Changing a nanobody against HypA

The target is the hydrogenase maturation factor HypA from Bacillota: MHEISVLYEVVKLAEEIAMKNNVKRIDSISIEVGELSGILPVFLEKYYPVVVENKEILKSSTLLIQNVPGEALCRECHSLYNVMKNEGKCPRCQSRNKTILGGREFVLKNIMFRESD

The starting nanobody, numbered sequentially along its chain, is: EVQLVESGGGLVQPGGSLTLSCAASGFFFLILNIAWYRQAPGKKRELVAGIGSIGGTNYADSVKGRFTISRDNAKNSVYLQMNSLRAEDTAVYYCAAGRVRLGGQSFEPDYWGQGTLVTVSS

Backbone model:
């Protein structure tokens, strides 16, 4: 999986929602990106202008990204911890045996529309 | 946040019809995927029908051809038209909504209604 293909997915969906609701212009697309999703926000931001450059409905639009922390429950000692900050190890017992509680999501959060410009 | 209110349940004879409604309140209805689930006593909750933010539909095999899901974005509502009802359709029907998931992730409900009872009996 790579950031360009997921950008095309998100842009296509936003266009279809806008068209279905008779909207001519999208001002922004907001997404939530989990730390554990395998999607890097910096590359989404870098490639967004390229993905939308030939799409009139998205002209001058922005991509807004909210990071979602990757959290885990240690299966050995039941501590909650951030996976990335602790390099995948429970900070209390050092076990790598964990249940991921969140941070794998890639979710459309909002689309901001503009009535004809 | 999002609130889902089901209505339209009741008692109906086999072969009859019933329309369920799900009214959503909240500010992002257009980007929600909506589904109907049902749960009969002693059974697991099962997907009945779903409708996406852009109108794509899917149905459980047990209801194909008999049930129709539809969406009215102006009224923030989703409907389940149930025709040719059978005793095995007796269940509590739940409206569920999920945010649009990307990157090949499956639909997962984020919000649930309280349910409406449908009884199909002679």
């Amino acid at each position: 999986m790579h950031e360009i293909s997921v950008l095309y997915e998100v842009v296509k969906l936003a266009e279809e929602i806008a068209m279905k609701n008779n909207v001519k212009r999208i001002d922004s697309i907001s997404i939530e990106v989990g730390e554990l999703s395998g999607i890097l926000p910096v590359f989404l931001e870098k490639y967004y202008p390229v993905v939308v450059e030939n799409k009139e409905i998205l002209k001058s639009s922005t991509l807004l990204i909210q990071n979602v922390p990757g959290e885990a429950l240690c299966r050995e000692c039941h501590s909650l911890y951030n996976v990335m900050k602790n390099e995948g190890k429970c900070p209390r017992c050092q076990s790598r045996n964990k249940t991921i509680l969140g941070g794998r999501e890639f979710v459309l959060k909002n689309i901001m529309f503009r009535e004809s410009d | 946040e999002v609130q889902l209110v089901e209505s339209g349940g009741g008692l109906v004879q086999p072969g009859g019809s019933l329309t369920l409604s799900c009214a959503a309140s909240g500010f992002f209805f257009l980007i929600l995927n909506i589904a109907w689930y049902r749960q009969a006593p002693g059974k697991k909750r099962e997907l009945v029908a779903g409708i996406g933010s852009i109108g794509g539909t899917n149905y459980a095999d047990s209801v194909k051809g008999r049930f129709t899901i539809s969406r009215d974005n102006a009224k923030n509502s989703v409907y389940l038209q149930m025709n040719s009802l059978r005793a095995e359709d007796t269940a509590v029907y739940y409206c569920a909504a999920g945010r649009v998931r990307l990157g090949g992730q499956s639909f997962e409900p984020d919000y649930w209604g309280q349910g409406t009872l449908v009884t199909v009996s002679s």

All structures and outcomes here are computed predictions, and none has been checked by experiment.

We begin with p.Arg99His, in the nanobody's CDR3 loop. The arginine forms a salt bridge with HypA's Glu32 and rests against its Val107. Predicted affinity increases, and this mutant becomes our baseline, the design we build on and compare against. Histidine hydrogen-bonds to the target's Leu108 backbone and to Lys109, so engaging this strand may be worth more than the salt bridge.

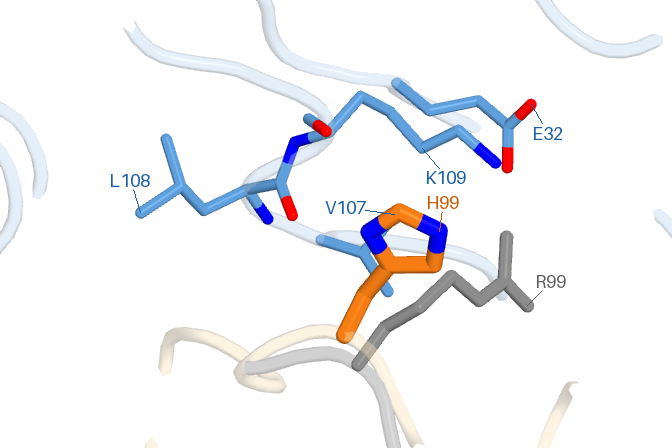
Here is p.Arg99His, with the old side chain gray, the new one orange, and target residues Glu32, Val107, Leu108 and Lys109 blue. Only one of the repeated predictions is pictured each time, with dashes for its possible hydrogen bonds; the text follows the consensus of the predictions, so the two can differ.

Next comes p.Ile54Leu in CDR2, where isoleucine touches Glu16 on a HypA helix. Predicted affinity is about the same, so we keep isoleucine. Leucine also reaches the target's Leu13 and Ile17, but the wider contact from a similarly greasy side chain brings no evident benefit.

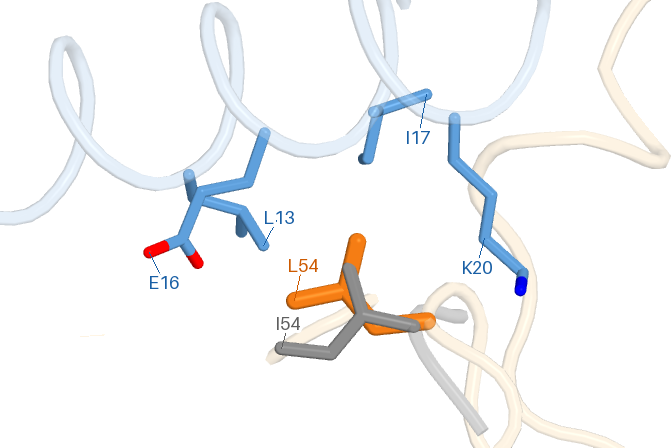
We see p.Ile54Leu beside HypA's Leu13, Glu16, Ile17 and Lys20.

Now consider p.Ser53Ala + p.Gly103Arg. The CDR2 serine touches HypA's Ile17, while the CDR3 glycine hydrogen-bonds through its backbone to HypA's Glu9. Predicted affinity is higher, and both changes join the baseline. Those contacts persist, and arginine now lies against the target's Val6, Ile39 and Phe106 and bonds to its Ser37 backbone. Framework Asn73 also gains a hydrogen bond to HypA's Asn21. Filling the space beside glycine plausibly helps, though we cannot separate the two changes.

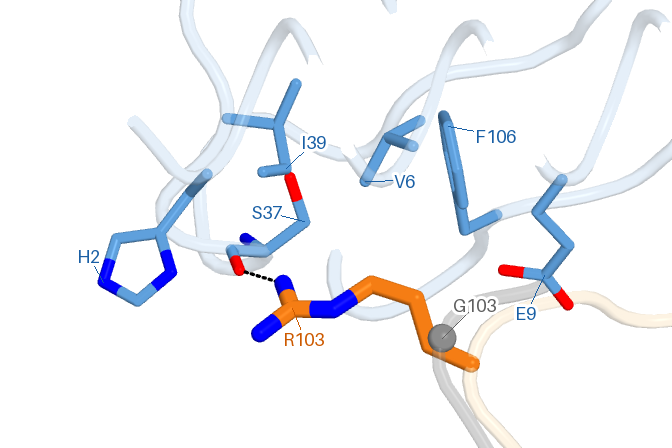
This is p.Gly103Arg among HypA's Val6, Glu9, Ser37, Ile39 and Phe106.

In p.Ala53Leu + p.Val100Met, the alanine starts against HypA's Ile17, while the CDR3 valine touches its Leu13 and pairs backbone to backbone with its Leu108. Predicted affinity decreases sharply, and the baseline stands. Those contacts survive and leucine adds Leu13, yet the nanobody's Asn73 and His99 lose their bonds to HypA's Asn21 and Leu108, respectively. The extra bulk may nudge the surfaces apart.

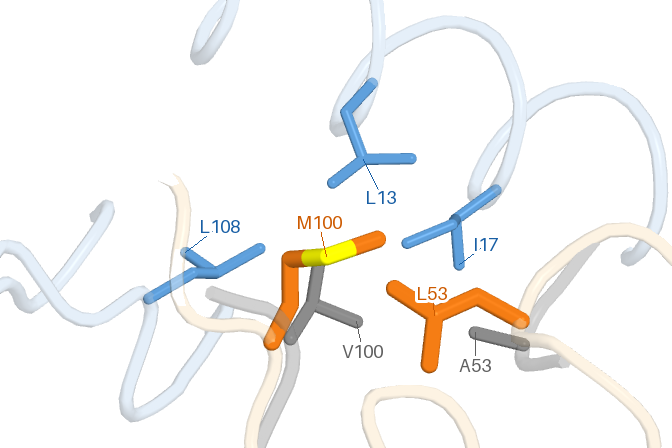
The changes p.Ala53Leu + p.Val100Met appear with HypA's Leu13, Ile17 and Leu108.

Take p.Phe28Met + p.Tyr111Ile. The phenylalanine, in CDR1, leans on HypA's Asn110; the tyrosine, in CDR3, has no lasting target contact. This mutant has lower predicted affinity and is set aside. Methionine only grazes the target's Lys109 and Asn110, isoleucine makes no lasting contact either, and the nanobody's His99 loses its bond to the Lys109 backbone. Looser packing or altered support for CDR3 could be responsible.

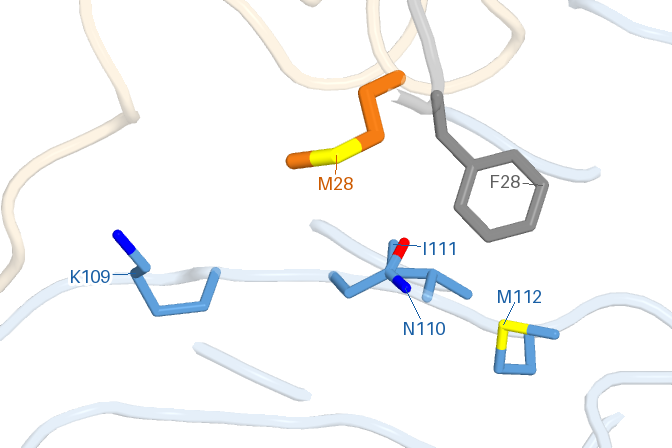
Here p.Phe28Met is drawn with HypA's Lys109 through Met112.

We turn to p.Ile54Leu + p.Arg103Leu. Isoleucine touches HypA's Glu16, and the arginine side chain covers its Val6, Ile39 and Phe106 and bonds to its Ser37 backbone. Predicted affinity is essentially unchanged, as is the baseline. Leu54 again adds helix contacts, while Leu103 keeps the packing without the Ser37 bond. Since p.Ile54Leu was neutral alone, arginine's charge seems dispensable here.

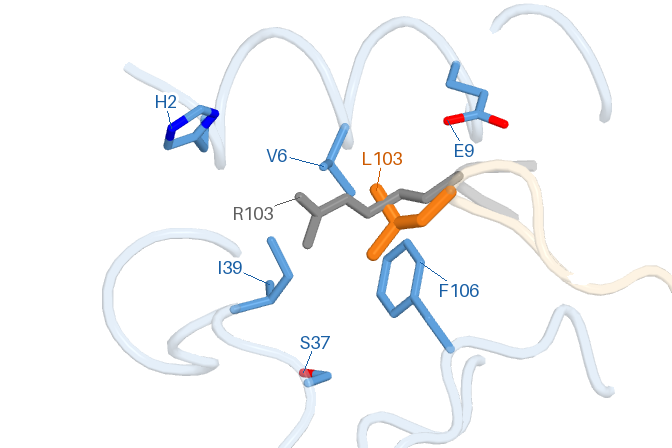
We see p.Arg103Leu near HypA's Val6, Ser37, Ile39 and Phe106.

The next mutant is p.Phe28Asn + p.His99Arg. Phenylalanine contacts HypA's Asn110, and histidine bonds to its backbone at Leu108 and Lys109. Predicted affinity decreases, so the pair is dropped. Asparagine hydrogen-bonds to the target's Asn110 and Ile111 backbone, while arginine trades histidine's bonds for the Glu32 salt bridge. Our first mutant suggests that this reversal is the costly part.

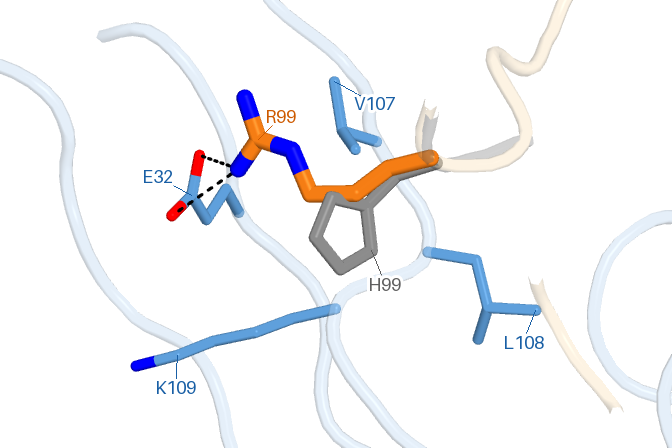
This view shows p.His99Arg with HypA's Glu32, Val107, Leu108 and Lys109.

What about p.His99Leu + p.Arg101Tyr? Both CDR3 residues touch HypA's Val107, and histidine also holds the strand's backbone. Predicted affinity is much lower, and neither change stays. Leucine keeps the Val107 contact but its side chain cannot hydrogen-bond, while tyrosine touches the target's Glu105 and Val107. The nanobody's Arg103 also rearranges its contacts. Losing histidine's bonds probably contributes, although tyrosine may too.

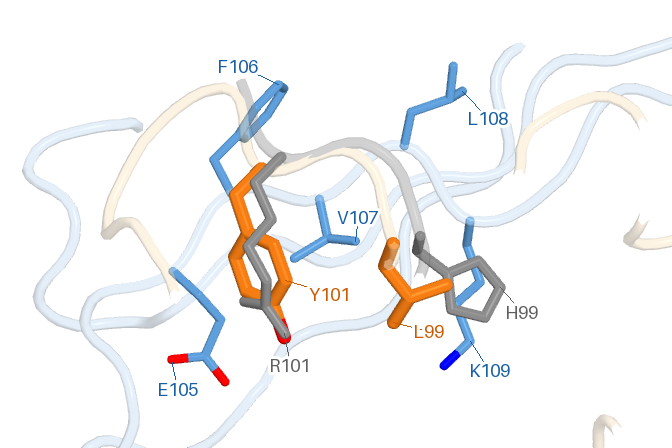
The changes p.His99Leu + p.Arg101Tyr appear beside HypA's Glu105 through Lys109.

Back in CDR1 we have p.Phe28Asn + p.Leu30Val, replacing residues that touch HypA's Asn110 and Asn21, respectively. Here predicted affinity increases, and the baseline takes both changes. Asparagine again bonds to the target's Asn110 and Ile111 backbone, and valine touches its Phe113 as well as Asn21. Polar pairing and compact packing may each suit this patch, but neither change is tested alone.

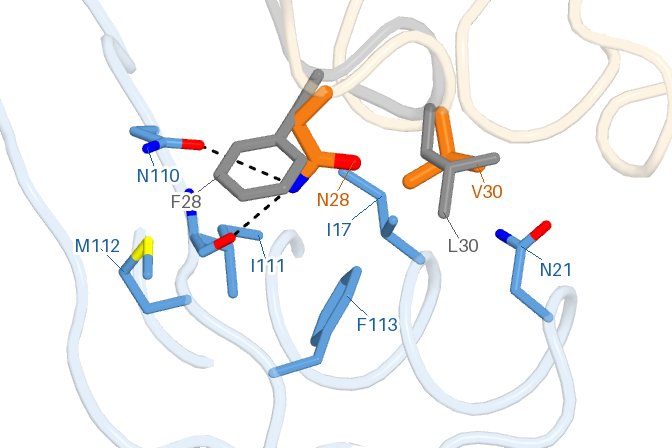
Here are p.Phe28Asn + p.Leu30Val with HypA's Asn21, Asn110, Ile111 and Phe113.

Now take p.Leu102Asp + p.Gln105Tyr in CDR3. Leucine lies against HypA's Glu9 and Phe106 and pairs with the Phe106 backbone; glutamine bonds to the target's Arg104 backbone. There is a large decrease in predicted affinity, and we keep the baseline. The mutant cannot be placed reliably on the target, so its contacts are unknown. A negative charge near Glu9 and an aromatic ring is one possible difficulty.

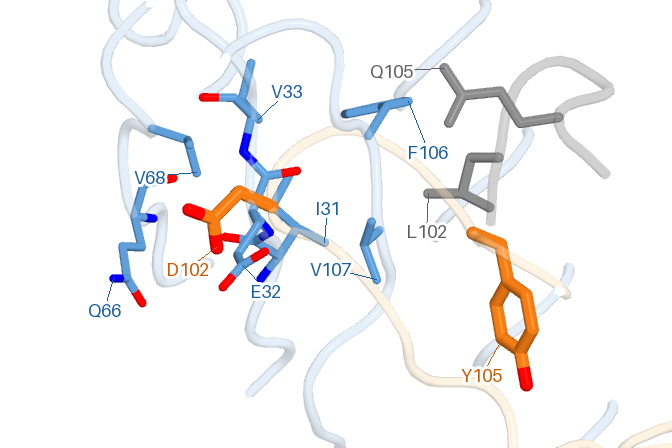
Laid onto the earlier design's pose, p.Leu102Asp + p.Gln105Tyr appear with target residues including Glu32, Val33, Phe106 and Val107.

On this baseline we meet p.Ile54Leu again, with isoleucine now touching HypA's Glu16, Ile17 and Lys20. Predicted affinity hardly moves, and isoleucine stays. Leucine exchanges the target's Lys20 for Leu13, apparently an even trade.

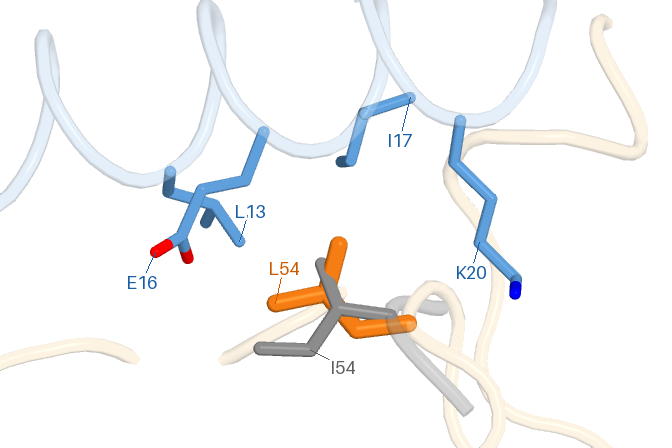
This is p.Ile54Leu alongside HypA's Leu13, Glu16, Ile17 and Lys20.

Next is p.Val30Pro + p.Arg101Gly. Valine sits against HypA's Asn21 and Phe113, and arginine against its Val107. The result is far lower predicted affinity, so both are discarded. Proline loses Phe113, and glycine only brushes the target's Phe106 and Val107. Besides the lost packing, proline restricts a backbone and glycine loosens one, so either loop's shape could suffer.

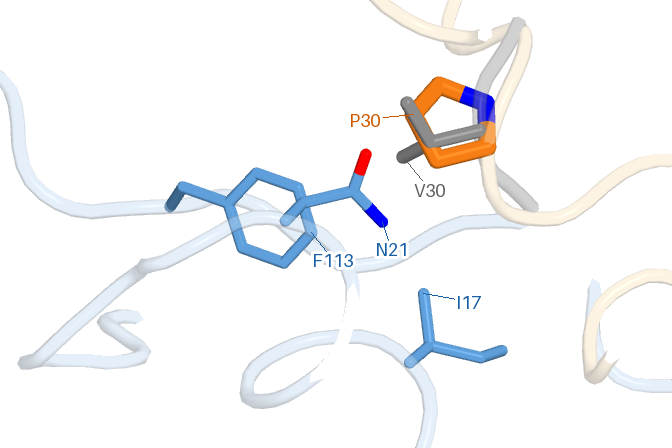
We see p.Val30Pro near HypA's Ile17, Asn21 and Phe113.

With p.Asn28Tyr + p.His99Tyr, we replace the asparagine bonded to HypA's Asn110 and Ile111 and the histidine bonded to its Leu108 and Lys109. Predicted affinity decreases greatly, leaving the baseline in place. The tyrosines still lie against the strand, but those hydrogen bonds are gone. Aromatic packing seems a poor substitute for them.

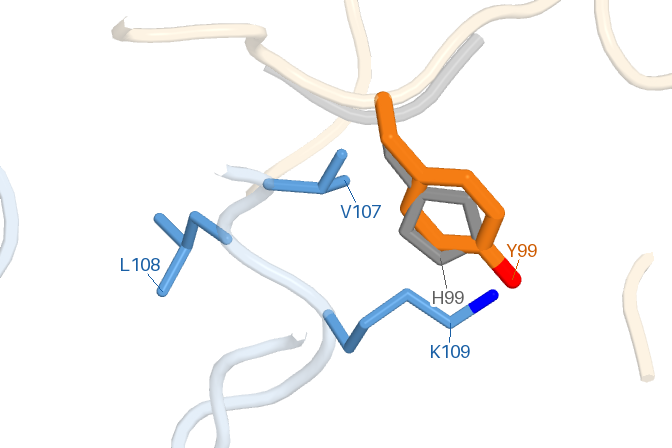
Here p.His99Tyr is shown with HypA's Val107, Leu108 and Lys109.

Consider p.Leu102Asp + p.Arg103Met. Leucine touches HypA's Glu9 and Phe106, and arginine its Val6, Ile39 and Phe106. Predicted affinity is lower, and we adopt neither change. Aspartate keeps the backbone pairing with Phe106 but sits near the target's Glu105, while methionine shifts toward its Glu9, Val10 and Leu13. The nanobody's Gln105 also loses its hydrogen bond. Repulsion between the acids is a likely contributor, though methionine's shift may matter too.

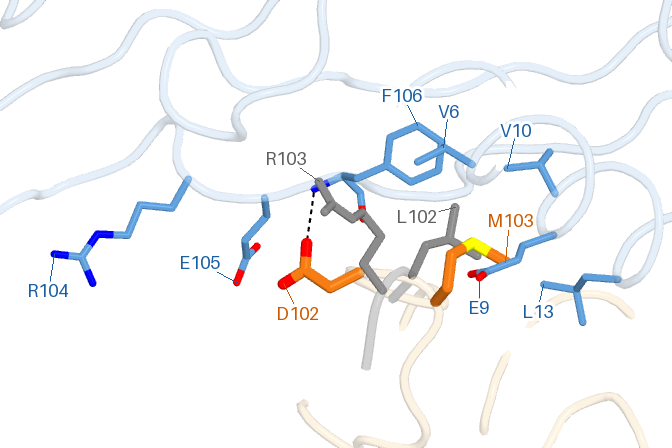
The changes p.Leu102Asp + p.Arg103Met appear among HypA's Glu9, Val10, Leu13, Glu105 and Phe106.

We move to p.Ile31Pro + p.Ile54Leu. The CDR1 isoleucine spans HypA's Ile17, Asn110 and Ile111, and the CDR2 one touches its Glu16, Ile17 and Lys20. Predicted affinity is far lower, so the baseline holds. Both replacements still contact the target, but the nanobody's Asn28 loses its hydrogen bonds and its Val30 leaves HypA's Asn21. Because p.Ile54Leu alone was neutral, proline is the likely cause, perhaps by reshaping CDR1.

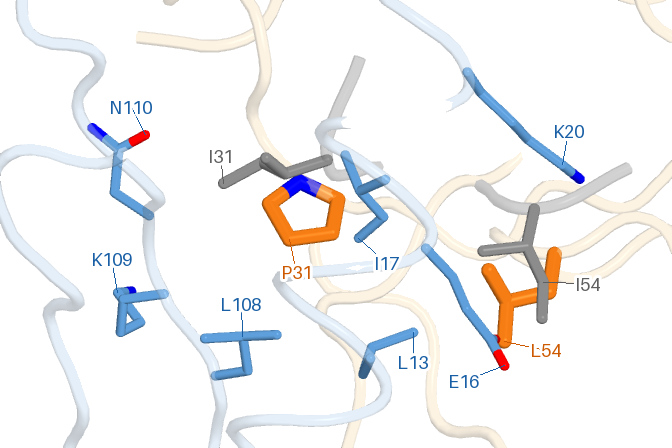
Here are p.Ile31Pro + p.Ile54Leu with HypA's Leu13, Ile17, Lys20, Leu108 and Asn110.

Then comes p.Asn28Tyr + p.Arg101Met. Asparagine bonds to HypA's Asn110 and Ile111, and arginine rests on its Val107. We get a steep decrease in predicted affinity and keep neither. Tyrosine touches the target's Asn110 and Met112 without those bonds, methionine touches its Glu105 and Val107, and the nanobody's His99 loses its bond to HypA's Leu108. Added packing apparently fails to repay lost hydrogen bonding.

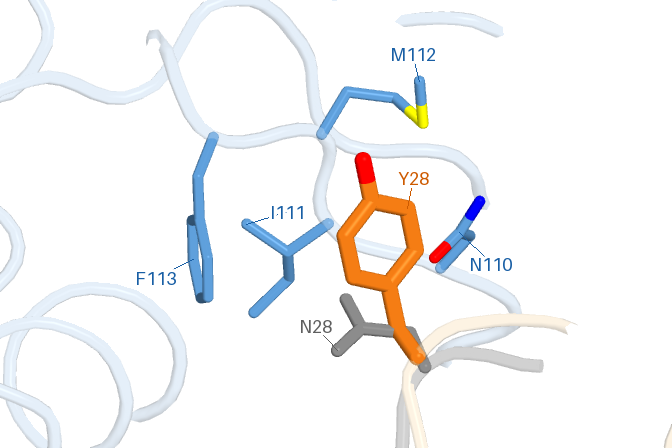
This view shows p.Asn28Tyr beside HypA's Asn110 through Phe113.

Now look at p.Pro109Val, which replaces a CDR3 proline that has no persistent target contact. Predicted affinity decreases, and proline stays. Valine has no persistent contact either, but the nanobody's Arg103 loses its hold on HypA's Val6 and Glu9, and the nanobody's Glu108 approaches the like-charged Glu105 of HypA. Proline may therefore act indirectly, by shaping the loop.

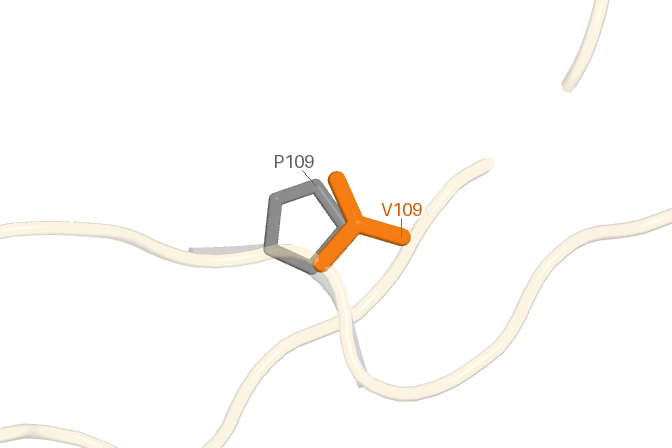
Here is p.Pro109Val, with no target residue close enough to be drawn.

The best design overall carries p.Phe28Asn + p.Leu30Val + p.Ser53Ala + p.Arg99His + p.Gly103Arg, with a confidently modelled interface and much higher predicted affinity than the start. Its sequence is: EVQLVESGGGLVQPGGSLTLSCAASGFNFVILNIAWYRQAPGKKRELVAGIGAIGGTNYADSVKGRFTISRDNAKNSVYLQMNSLRAEDTAVYYCAAGHVRLRGQSFEPDYWGQGTLVTVSS

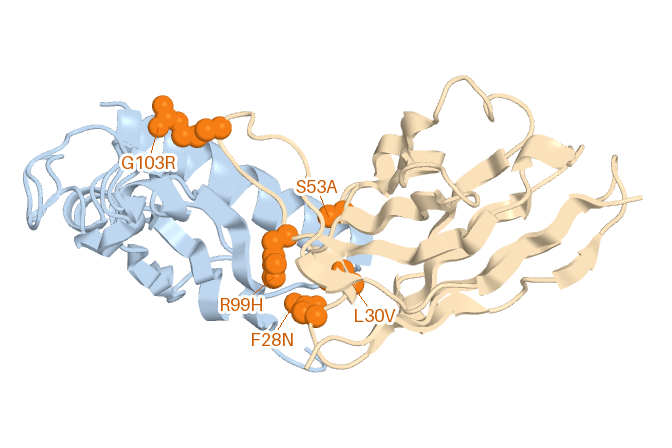
The whole final complex shows HypA in pale blue and the nanobody in pale orange, with side chains that differ from the start as orange spheres.

So what does HypA want from a binder? The predictions favor hydrogen bonding along its strand from Phe106 to Ile111, supplied by the backbones of the nanobody's Val100 and Leu102 and by compact polar side chains, His99 and Asn28. Against the target's helix they favor modest nonpolar residues: the nanobody's Val30, Ile31 and Ala53, with isoleucine or leucine at 54. At position 103, either arginine or leucine can cover HypA's Val6, Ile39 and Phe106.

The predictions disfavor replacing the nanobody's His99 or Pro109. With less certainty, because these changes came in pairs, they also argue against tyrosine at 28, proline at 30 or 31, extra bulk at 53 and 100, replacing Arg101, and aspartate at 102. Above all, they favor packing that leaves the hydrogen bonds to HypA's strand intact.